# Computed mutations of a nanobody against a DUF3848 domain-containing protein from *Fusobacterium*

## The site and the starting design

The landmark of this site is a phenylalanine on a target helix, a greasy aromatic ring with acidic residues close by. The target was a DUF3848 domain-containing protein from *Fusobacterium*, and the binder was a nanobody. These outcomes, like the structures behind them, were computed from modelled interfaces; nothing was measured in the laboratory.

Target sequence: MSKRKKNLEKVIQQCQKTLDRIDEELTKPEPKLTPYDIEMGNFDEVPRLILKEAKKQIKIMMQVLDKNEYMPDYIYPLIDSYLIDTELCDLLFETESIYKKYT

Starting nanobody sequence: EVQLVESGGGLVQPGGSLRLSCAASDYTGTLGLMGWYRQAPGKGREFVAAITRRGIAIYADSVKGRFTISRDNSKNTVYLQMNSLRAEDTAVYYCAAKPSKGRRRRYWGQGTQVTVSS

Here is the predicted structure of the unmutated complex.
């Protein structure tokens, strides 16, 4: 198997792993937060809206497999405002990095 | 309340290197994302690099391949190794850190000046 083909398979596997983990997270009950919790950022999970957008983008990444044709931007809300120290958040960052490195 | 103290800024020629450090003091909790932002005169604050508690690094496209972020969790310290510096890297560099839980508000350092000039 060529090096390029192995690299693209790494990207596909990483994307699929992340999609599966997002789907798993989305099956959980959404946490009940008070208005104060939301205002103060007292929550321990990536917002569901951000997960749904990331899922959409990761599906496009798997279809295109070329960063010059499609560049995702789902990480920026995580960096700027909604960063939660979770393994799911790490996975989201890693998936974007692997896509950019190997496509 | 945590205090972030940056060090390592200075004046350097194009192509040169600098290493920034930022230590968190008076913090007994766990810091999550730590990282660096920069602000050039007359411009807004710009993301440079960040690293998660578990070691996943994220870089702005403009610095990828030239800058390396790392952290030492036992010291609550983040480092930015800056290589192949360019004039456009001239800015005040700010350390930022978030607690690992629930808070949206980041702690910010005072900033350290990096000047790249021939």

Residues were numbered sequentially along each chain. The phenylalanine was Phe93, with target residues Asp90 and Glu94 nearby and Asp85 and Leu83 on an adjoining loop. In the starting model, the nanobody's second binding loop covered Phe93 with Ile56 and Ile58, while its Arg53 and Arg54 formed salt bridges with the target's acids. The first loop placed Leu33 on Leu83, and the third loop reached target residues Phe43, Asp80 and Tyr82. Each trial below started from the parent sequence, the best design up to that point.

## 1. I58W + K101H + G102S

This trial joined one mutation in the second loop, I58W, to two in the third, K101H and G102S. The triple mutant ranked worse than the parent sequence, which was kept. In the parent, Ile58 packed against the target's Phe93, Lys101 only grazed Asp44, and the backbone of Gly102 hydrogen-bonded to Asp44. The mutant gave no reliable model, so its new contacts could not be read. Tryptophan's bulk may have suited the space beside Phe93 poorly, but the three effects could not be separated.

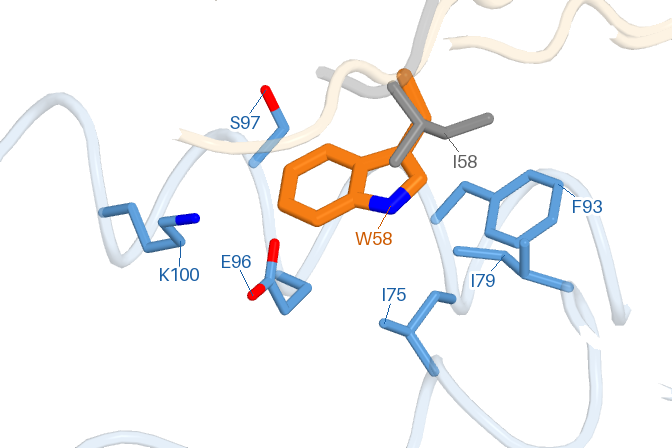
Close-up of I58W near target residues Phe93 and Lys100, with the old side chain in gray, the new one in orange and the target's residues in blue. Each close-up shows one of several predicted models, with close polar atoms joined by dashes; the text follows the consensus of the predictions, so the two can differ.

## 2. I58A + K98R + R106K

Here I58A in the second loop was combined with K98R and R106K in the third. The predicted effect was positive, and all three mutations were carried forward. Ala58 still packed on Phe93. Arg98 kept the contact with Leu83 that Lys98 had made, and its side chain added hydrogen bonds to the backbone of Asp80 and Ser81. Lys106 held its predecessor's bonds to the backbone of Ile79 and Asp80 and also reached Leu83. The extra polar contacts of Arg98 may have helped, though no single mutation could be credited.

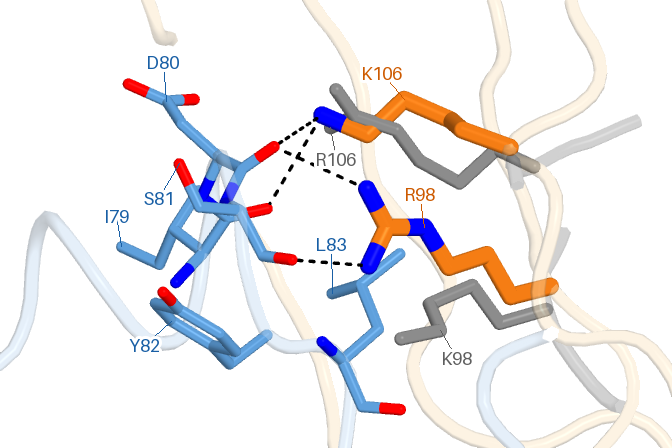
Close-up of K98R and R106K near target residues Asp80, Ser81 and Leu83.

## 3. R98S

A single mutation, R98S, was tested in the third loop. It ranked about level with the parent sequence, which therefore kept Arg98. Ser98 lost the side-chain hydrogen bonds to the backbone of target residues Asp80 and Ser81 but stayed packed on Leu83. Elsewhere, binder Arg104 lost a salt bridge with Asp44, while Arg54 gained a contact with Thr86. The retained contact with Leu83 may explain why so little changed.

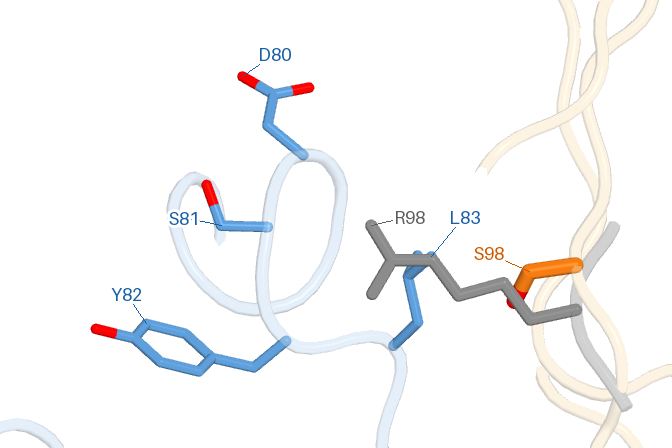
Close-up of R98S near target residues Asp80, Ser81, Tyr82 and Leu83.

## 4. R53S

R53S, in the second loop, was also made alone. The mutant was predicted to bind far more tightly, and Ser53 entered the parent sequence. Arg53 had packed on Asp85 and formed a salt bridge with it. Ser53 replaced that with hydrogen bonds to Asp85 from both its backbone and its side chain, and neighbouring Arg54 now packed on Asp85 too. One plausible reason is charge: two arginines no longer crowded around the same aspartate.

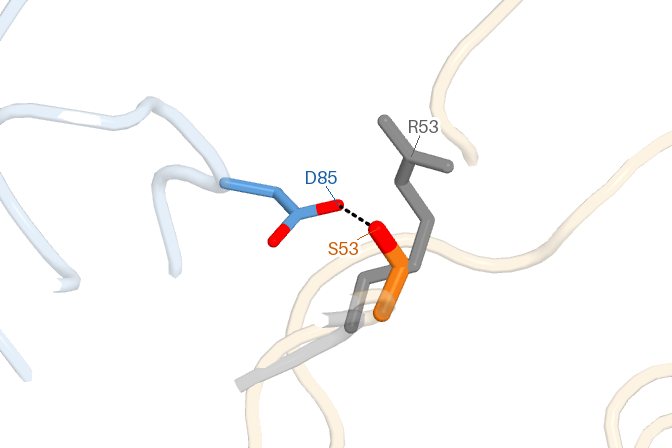
Close-up of R53S near target residue Asp85.

## 5. T52G + R105Y + K106Y

T52G in the second loop was tried with R105Y and K106Y in the third. The predicted effect was strongly negative. In the parent sequence, Thr52 hydrogen-bonded to Asp90 and packed on Asp90 and Phe93, Arg105 formed a salt bridge with Glu39, and Lys106 bonded to the backbone of Asp80 and packed on Leu83. The mutant's model was too uncertain to show what replaced these contacts. Losing two positive charges near an acidic surface was a likely cost, but the blame could not be divided.

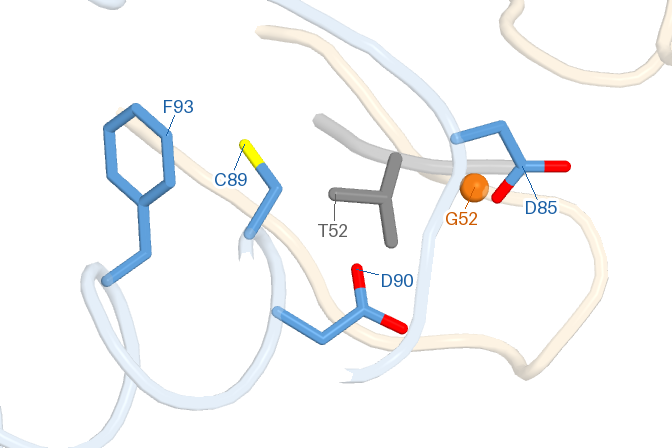
Close-up of T52G near target residues Asp85, Cys89, Asp90 and Phe93.

## 6. R98S

R98S was tested again, this time with Ser53 in the background. Once more it ranked about the same, and Arg98 was retained. Arg98 now had a wider set of contacts: side-chain hydrogen bonds to the backbone of Ile38, Glu39, Ser81 and Tyr82, and packing on Gly41, Phe43 and Leu83. Ser98 kept only the packing on Leu83. Gains by binder Arg54 and Lys106, which bonded to the backbone of Asp85 and Ile79 respectively, may have offset the loss.

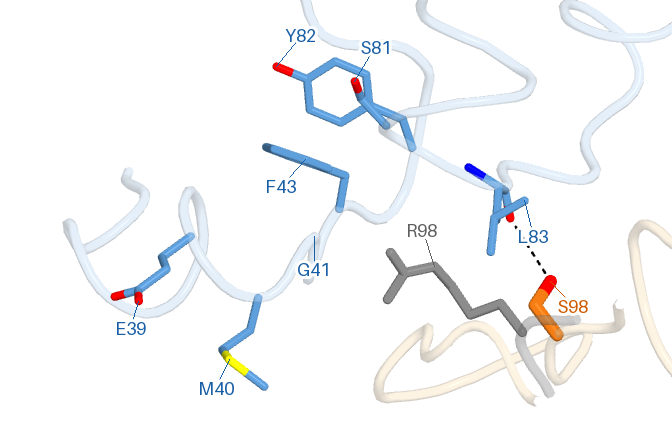
Close-up of R98S near target residues Glu39, Gly41, Phe43, Tyr82 and Leu83.

## 7. A58K + A96D + R104K

This trial combined A58K in the second loop with A96D and R104K in the third. The mutant ranked far worse, and the modelled nanobody shifted on the target. Lys58 left Phe93 for Tyr76, Ile79 and Glu96; it formed a salt bridge with Glu96 but sat near the like-charged Lys100. Asp96 made no lasting contact, and Lys104 lost Arg104's bonds to the backbone of Gly41 and Phe43. A charged side chain probably suited the nonpolar contact with Phe93 poorly, although R104K may have done as much harm.

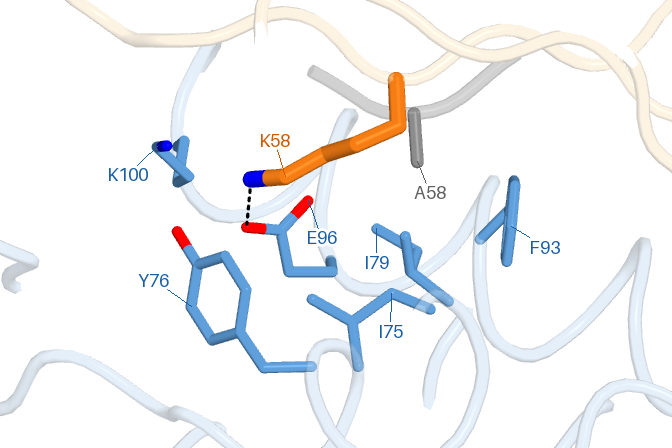
Close-up of A58K near target residues Tyr76, Ile79, Phe93, Glu96 and Lys100.

## 8. S53R + R98K + K106Q

S53R restored the starting residue in the second loop, alongside R98K and K106Q in the third. The mutant was predicted to bind far more weakly. The parent's Ser53 had hydrogen-bonded to Asp85, Arg98 had spanned several target residues from Ile38 to Leu83, and Lys106 had held Asp80 and Leu83. No dependable arrangement emerged for the replacements. Since R53S alone had ranked far better, its reversal probably contributed, perhaps by crowding positive charge around Asp85 again.

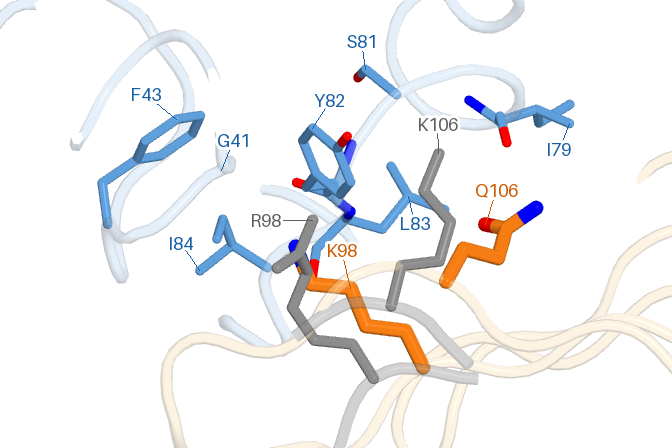
Close-up of R98K and K106Q near target residues Gly41, Phe43, Ser81, Tyr82 and Leu83.

## 9. L33P + S53R + K106R

L33P in the first loop accompanied S53R in the second and K106R in the third. The predicted effect was strongly negative. Pro33 kept contact with Leu83 and Ile84 but lost Phe93. Arg53 regained its salt bridge with Asp85, yet Arg54 no longer packed on Asp85 or Asp90. Arg106 still bonded to the backbone of Asp80 but lost Leu83. The returning salt bridge evidently did not compensate in the prediction, possibly because two arginines again competed for one acid.

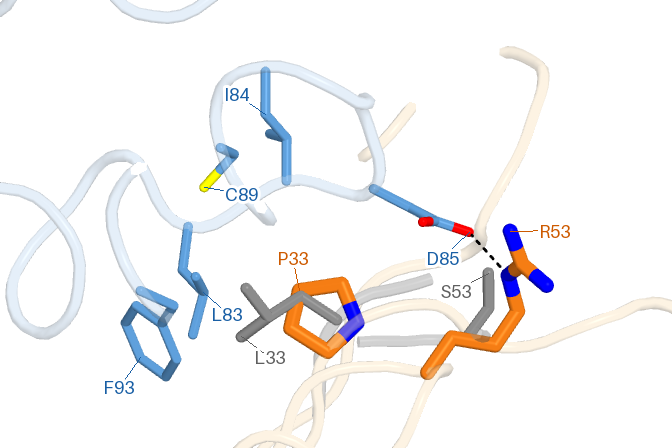
Close-up of L33P and S53R near target residues Leu83, Ile84, Asp85 and Phe93.

## 10. G32N + L33H + A97D

Two first-loop mutations, G32N and L33H, were joined by A97D in the third loop. The mutant ranked far worse. Leu33 had packed on Leu83, Ile84 and Phe93, whereas Gly32 and Ala97 had made only slight contact with Asp85 and Leu83 respectively. The new side chains could not be placed with confidence. Putting a charge beside nonpolar Leu83, as A97D did, may have been costly, but its share remained unknown.

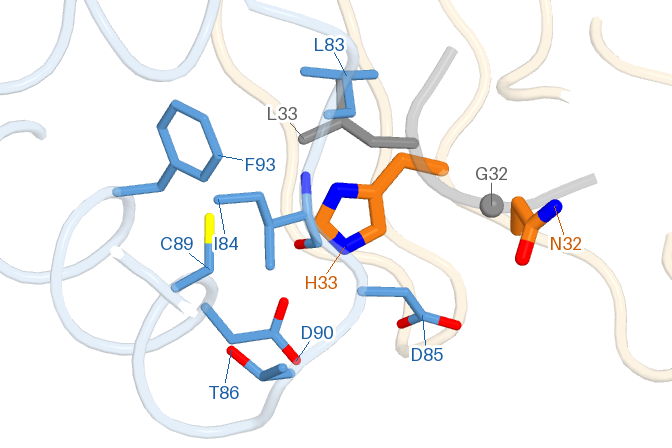
Close-up of G32N and L33H near target residues Leu83, Ile84, Asp85 and Phe93.

## 11. A58F + A97V + R103D

A58F in the second loop was combined with A97V and R103D in the third. The mutant was predicted to bind far more weakly. Ala58 had rested on Phe93, Ala97 had lightly touched Leu83, and Arg103 had packed on Met40. The model left the replacement contacts unresolved. As with I58W, a large aromatic ring may have been too bulky beside Phe93, though R103D also reversed a charge.

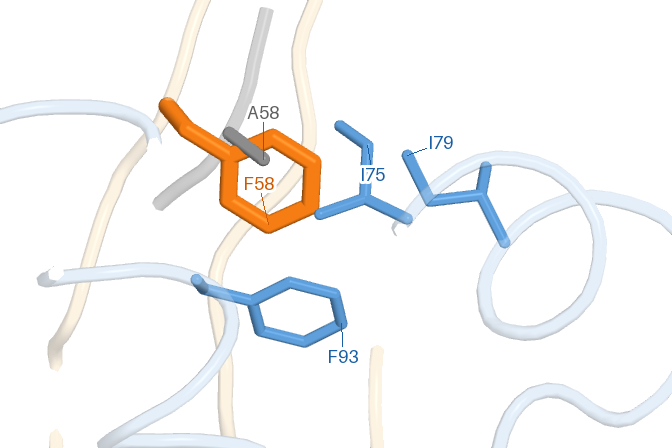
Close-up of A58F near target residues Ile75, Ile79 and Phe93.

## 12. L33A + R54F + R98K

This trial placed one mutation in each binding loop: L33A, R54F and R98K. The predicted effect was strongly negative. Arg54 had been the parent's main charged anchor, with salt bridges to Asp85 and Asp90 and a side-chain hydrogen bond to the backbone of Thr86. Leu33 had covered Leu83, Ile84 and Phe93, and Arg98 had reached across the neighbouring loop. The mutant's own contacts were unclear. Phenylalanine cannot pair with acids, so R54F was a probable contributor.

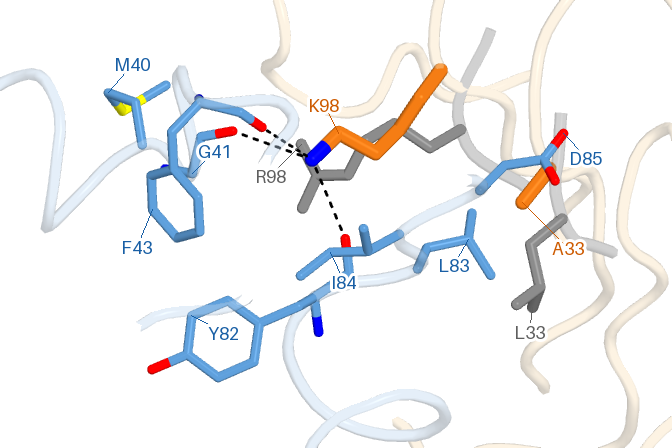
Close-up of L33A and R98K near target residues Gly41, Phe43, Leu83, Ile84 and Asp85.

## 13. T52E + I56N + R98A

T52E and I56N altered the second loop, and R98A the third. The mutant ranked far worse. Thr52 had hydrogen-bonded to Asp90, Ile56 had packed on Asp90, Phe93 and Glu94, and Arg98 had held several backbone positions. None of the substitutes settled into a trustworthy position. T52E set a negative charge near Asp90, so repulsion was a likely cost, while I56N gave up a nonpolar side chain beside Phe93.

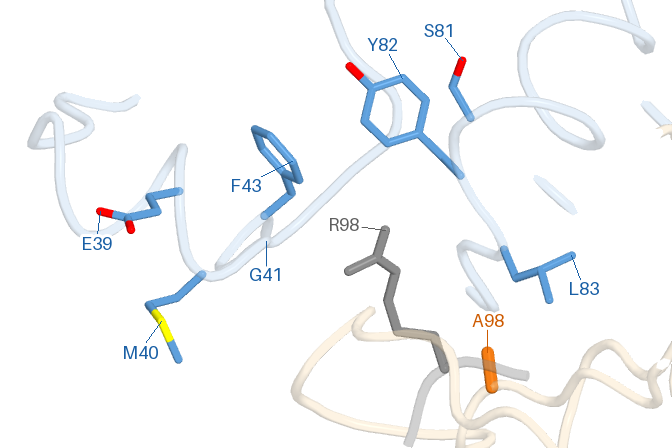
Close-up of R98A near target residues Glu39, Gly41, Phe43, Tyr82 and Leu83.

## 14. L33W + R54H + A58F

L33W in the first loop was paired with R54H and A58F in the second. The mutant was predicted to bind far more weakly. The parent's Leu33 and Ala58 had both packed on Phe93, and Arg54 had bridged Asp85 and Asp90. No clear model showed where the new rings went. Two large aromatic side chains may have overfilled the area around Phe93, but R54H also weakened a charged anchor.

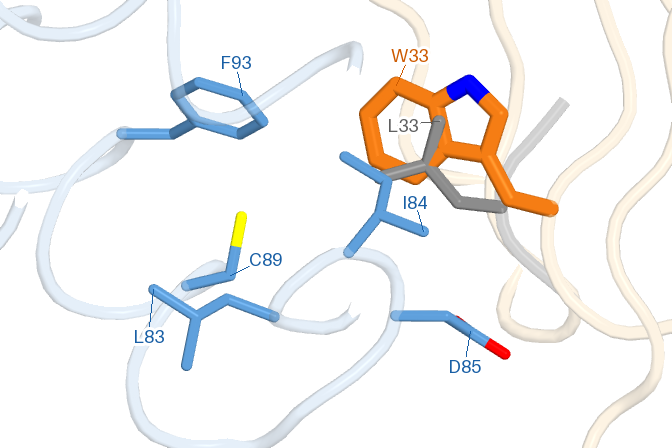
Close-up of L33W near target residues Leu83, Ile84, Asp85 and Phe93.

## 15. L33Y + S53V + A58N

L33Y was introduced in the first loop, with S53V and A58N in the second. The predicted effect was strongly negative. Leu33 and Ala58 had supplied nonpolar contact with Phe93, and Ser53 had hydrogen-bonded to Asp85. The mutant's contacts were again unresolved. Valine's side chain cannot form hydrogen bonds, so S53V probably cost part of the link to Asp85; the other two changes remained possible causes.

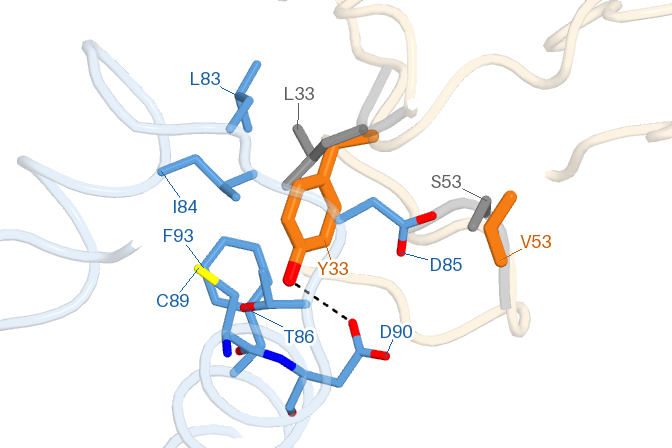
Close-up of L33Y and S53V near target residues Leu83, Asp85, Asp90 and Phe93.

## 16. L33G + R98S + K101E

L33G in the first loop was combined with R98S and K101E in the third. The mutant ranked better, and all three mutations were carried forward. Gly33 gave up Leu33's packing and only brushed Leu83 and Asp85. Ser98 packed on Leu83 and hydrogen-bonded to its backbone through the side chain. Residue 101 made no lasting contact before or after. Meanwhile, the backbones of Arg104 and Arg105 gained hydrogen bonds with those of Met40 and Gly41. Glycine's small size may have let the loops settle closer, but the contacts did not prove it. R98S alone had twice been neutral, so the gain could not be assigned.

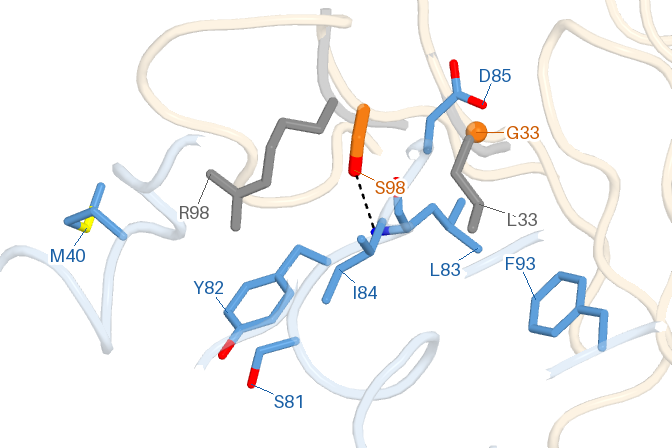
Close-up of L33G and R98S near target residues Ser81, Leu83, Asp85 and Phe93.

## The final design

The best design overall was the product of trial 16, which ranked far better than the starting nanobody by prediction. It carried L33G, R53S, I58A, K98S, K101E and R106K.

Final nanobody sequence: EVQLVESGGGLVQPGGSLRLSCAASDYTGTLGGMGWYRQAPGKGREFVAAITSRGIAAYADSVKGRFTISRDNSKNTVYLQMNSLRAEDTAVYYCAASPSEGRRRKYWGQGTQVTVSS

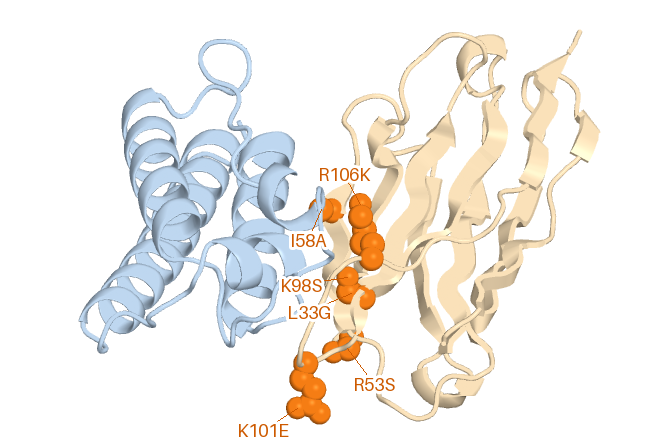
The whole final complex, with the target in pale blue, the binder in pale orange and the side chains that differ from the start shown as orange spheres.

## What this target wants from a binder

The predictions favored a second loop that met Phe93 with modest nonpolar side chains and the nearby acids with polar or positive ones. At position 53, serine was the clearest lesson, because R53S was tested alone; arginine and valine there appeared only in losing combinations. Arg54 was best kept as the positive partner of Asp85 and Asp90, and Thr52 as a small hydrogen-bonding neighbor of Asp90. Ile56 and Ala58 suited Phe93, whereas large aromatic, charged or polar replacements at 58 all fell in trials that ranked worse.

In the third loop, position 98 accepted arginine or serine almost equally, and Lys106 served well against Asp80 and Leu83. Arg104 and Arg105 were worth keeping for their contacts around Glu39 to Phe43. Glycine at 33 belonged to the best design, but its own effect was never isolated. The patterns to avoid were added negative charge near Asp90, lost positive charge at 54 and bulk beside Phe93. Apart from R53S and R98S, these lessons rest on combined mutations and remain tentative.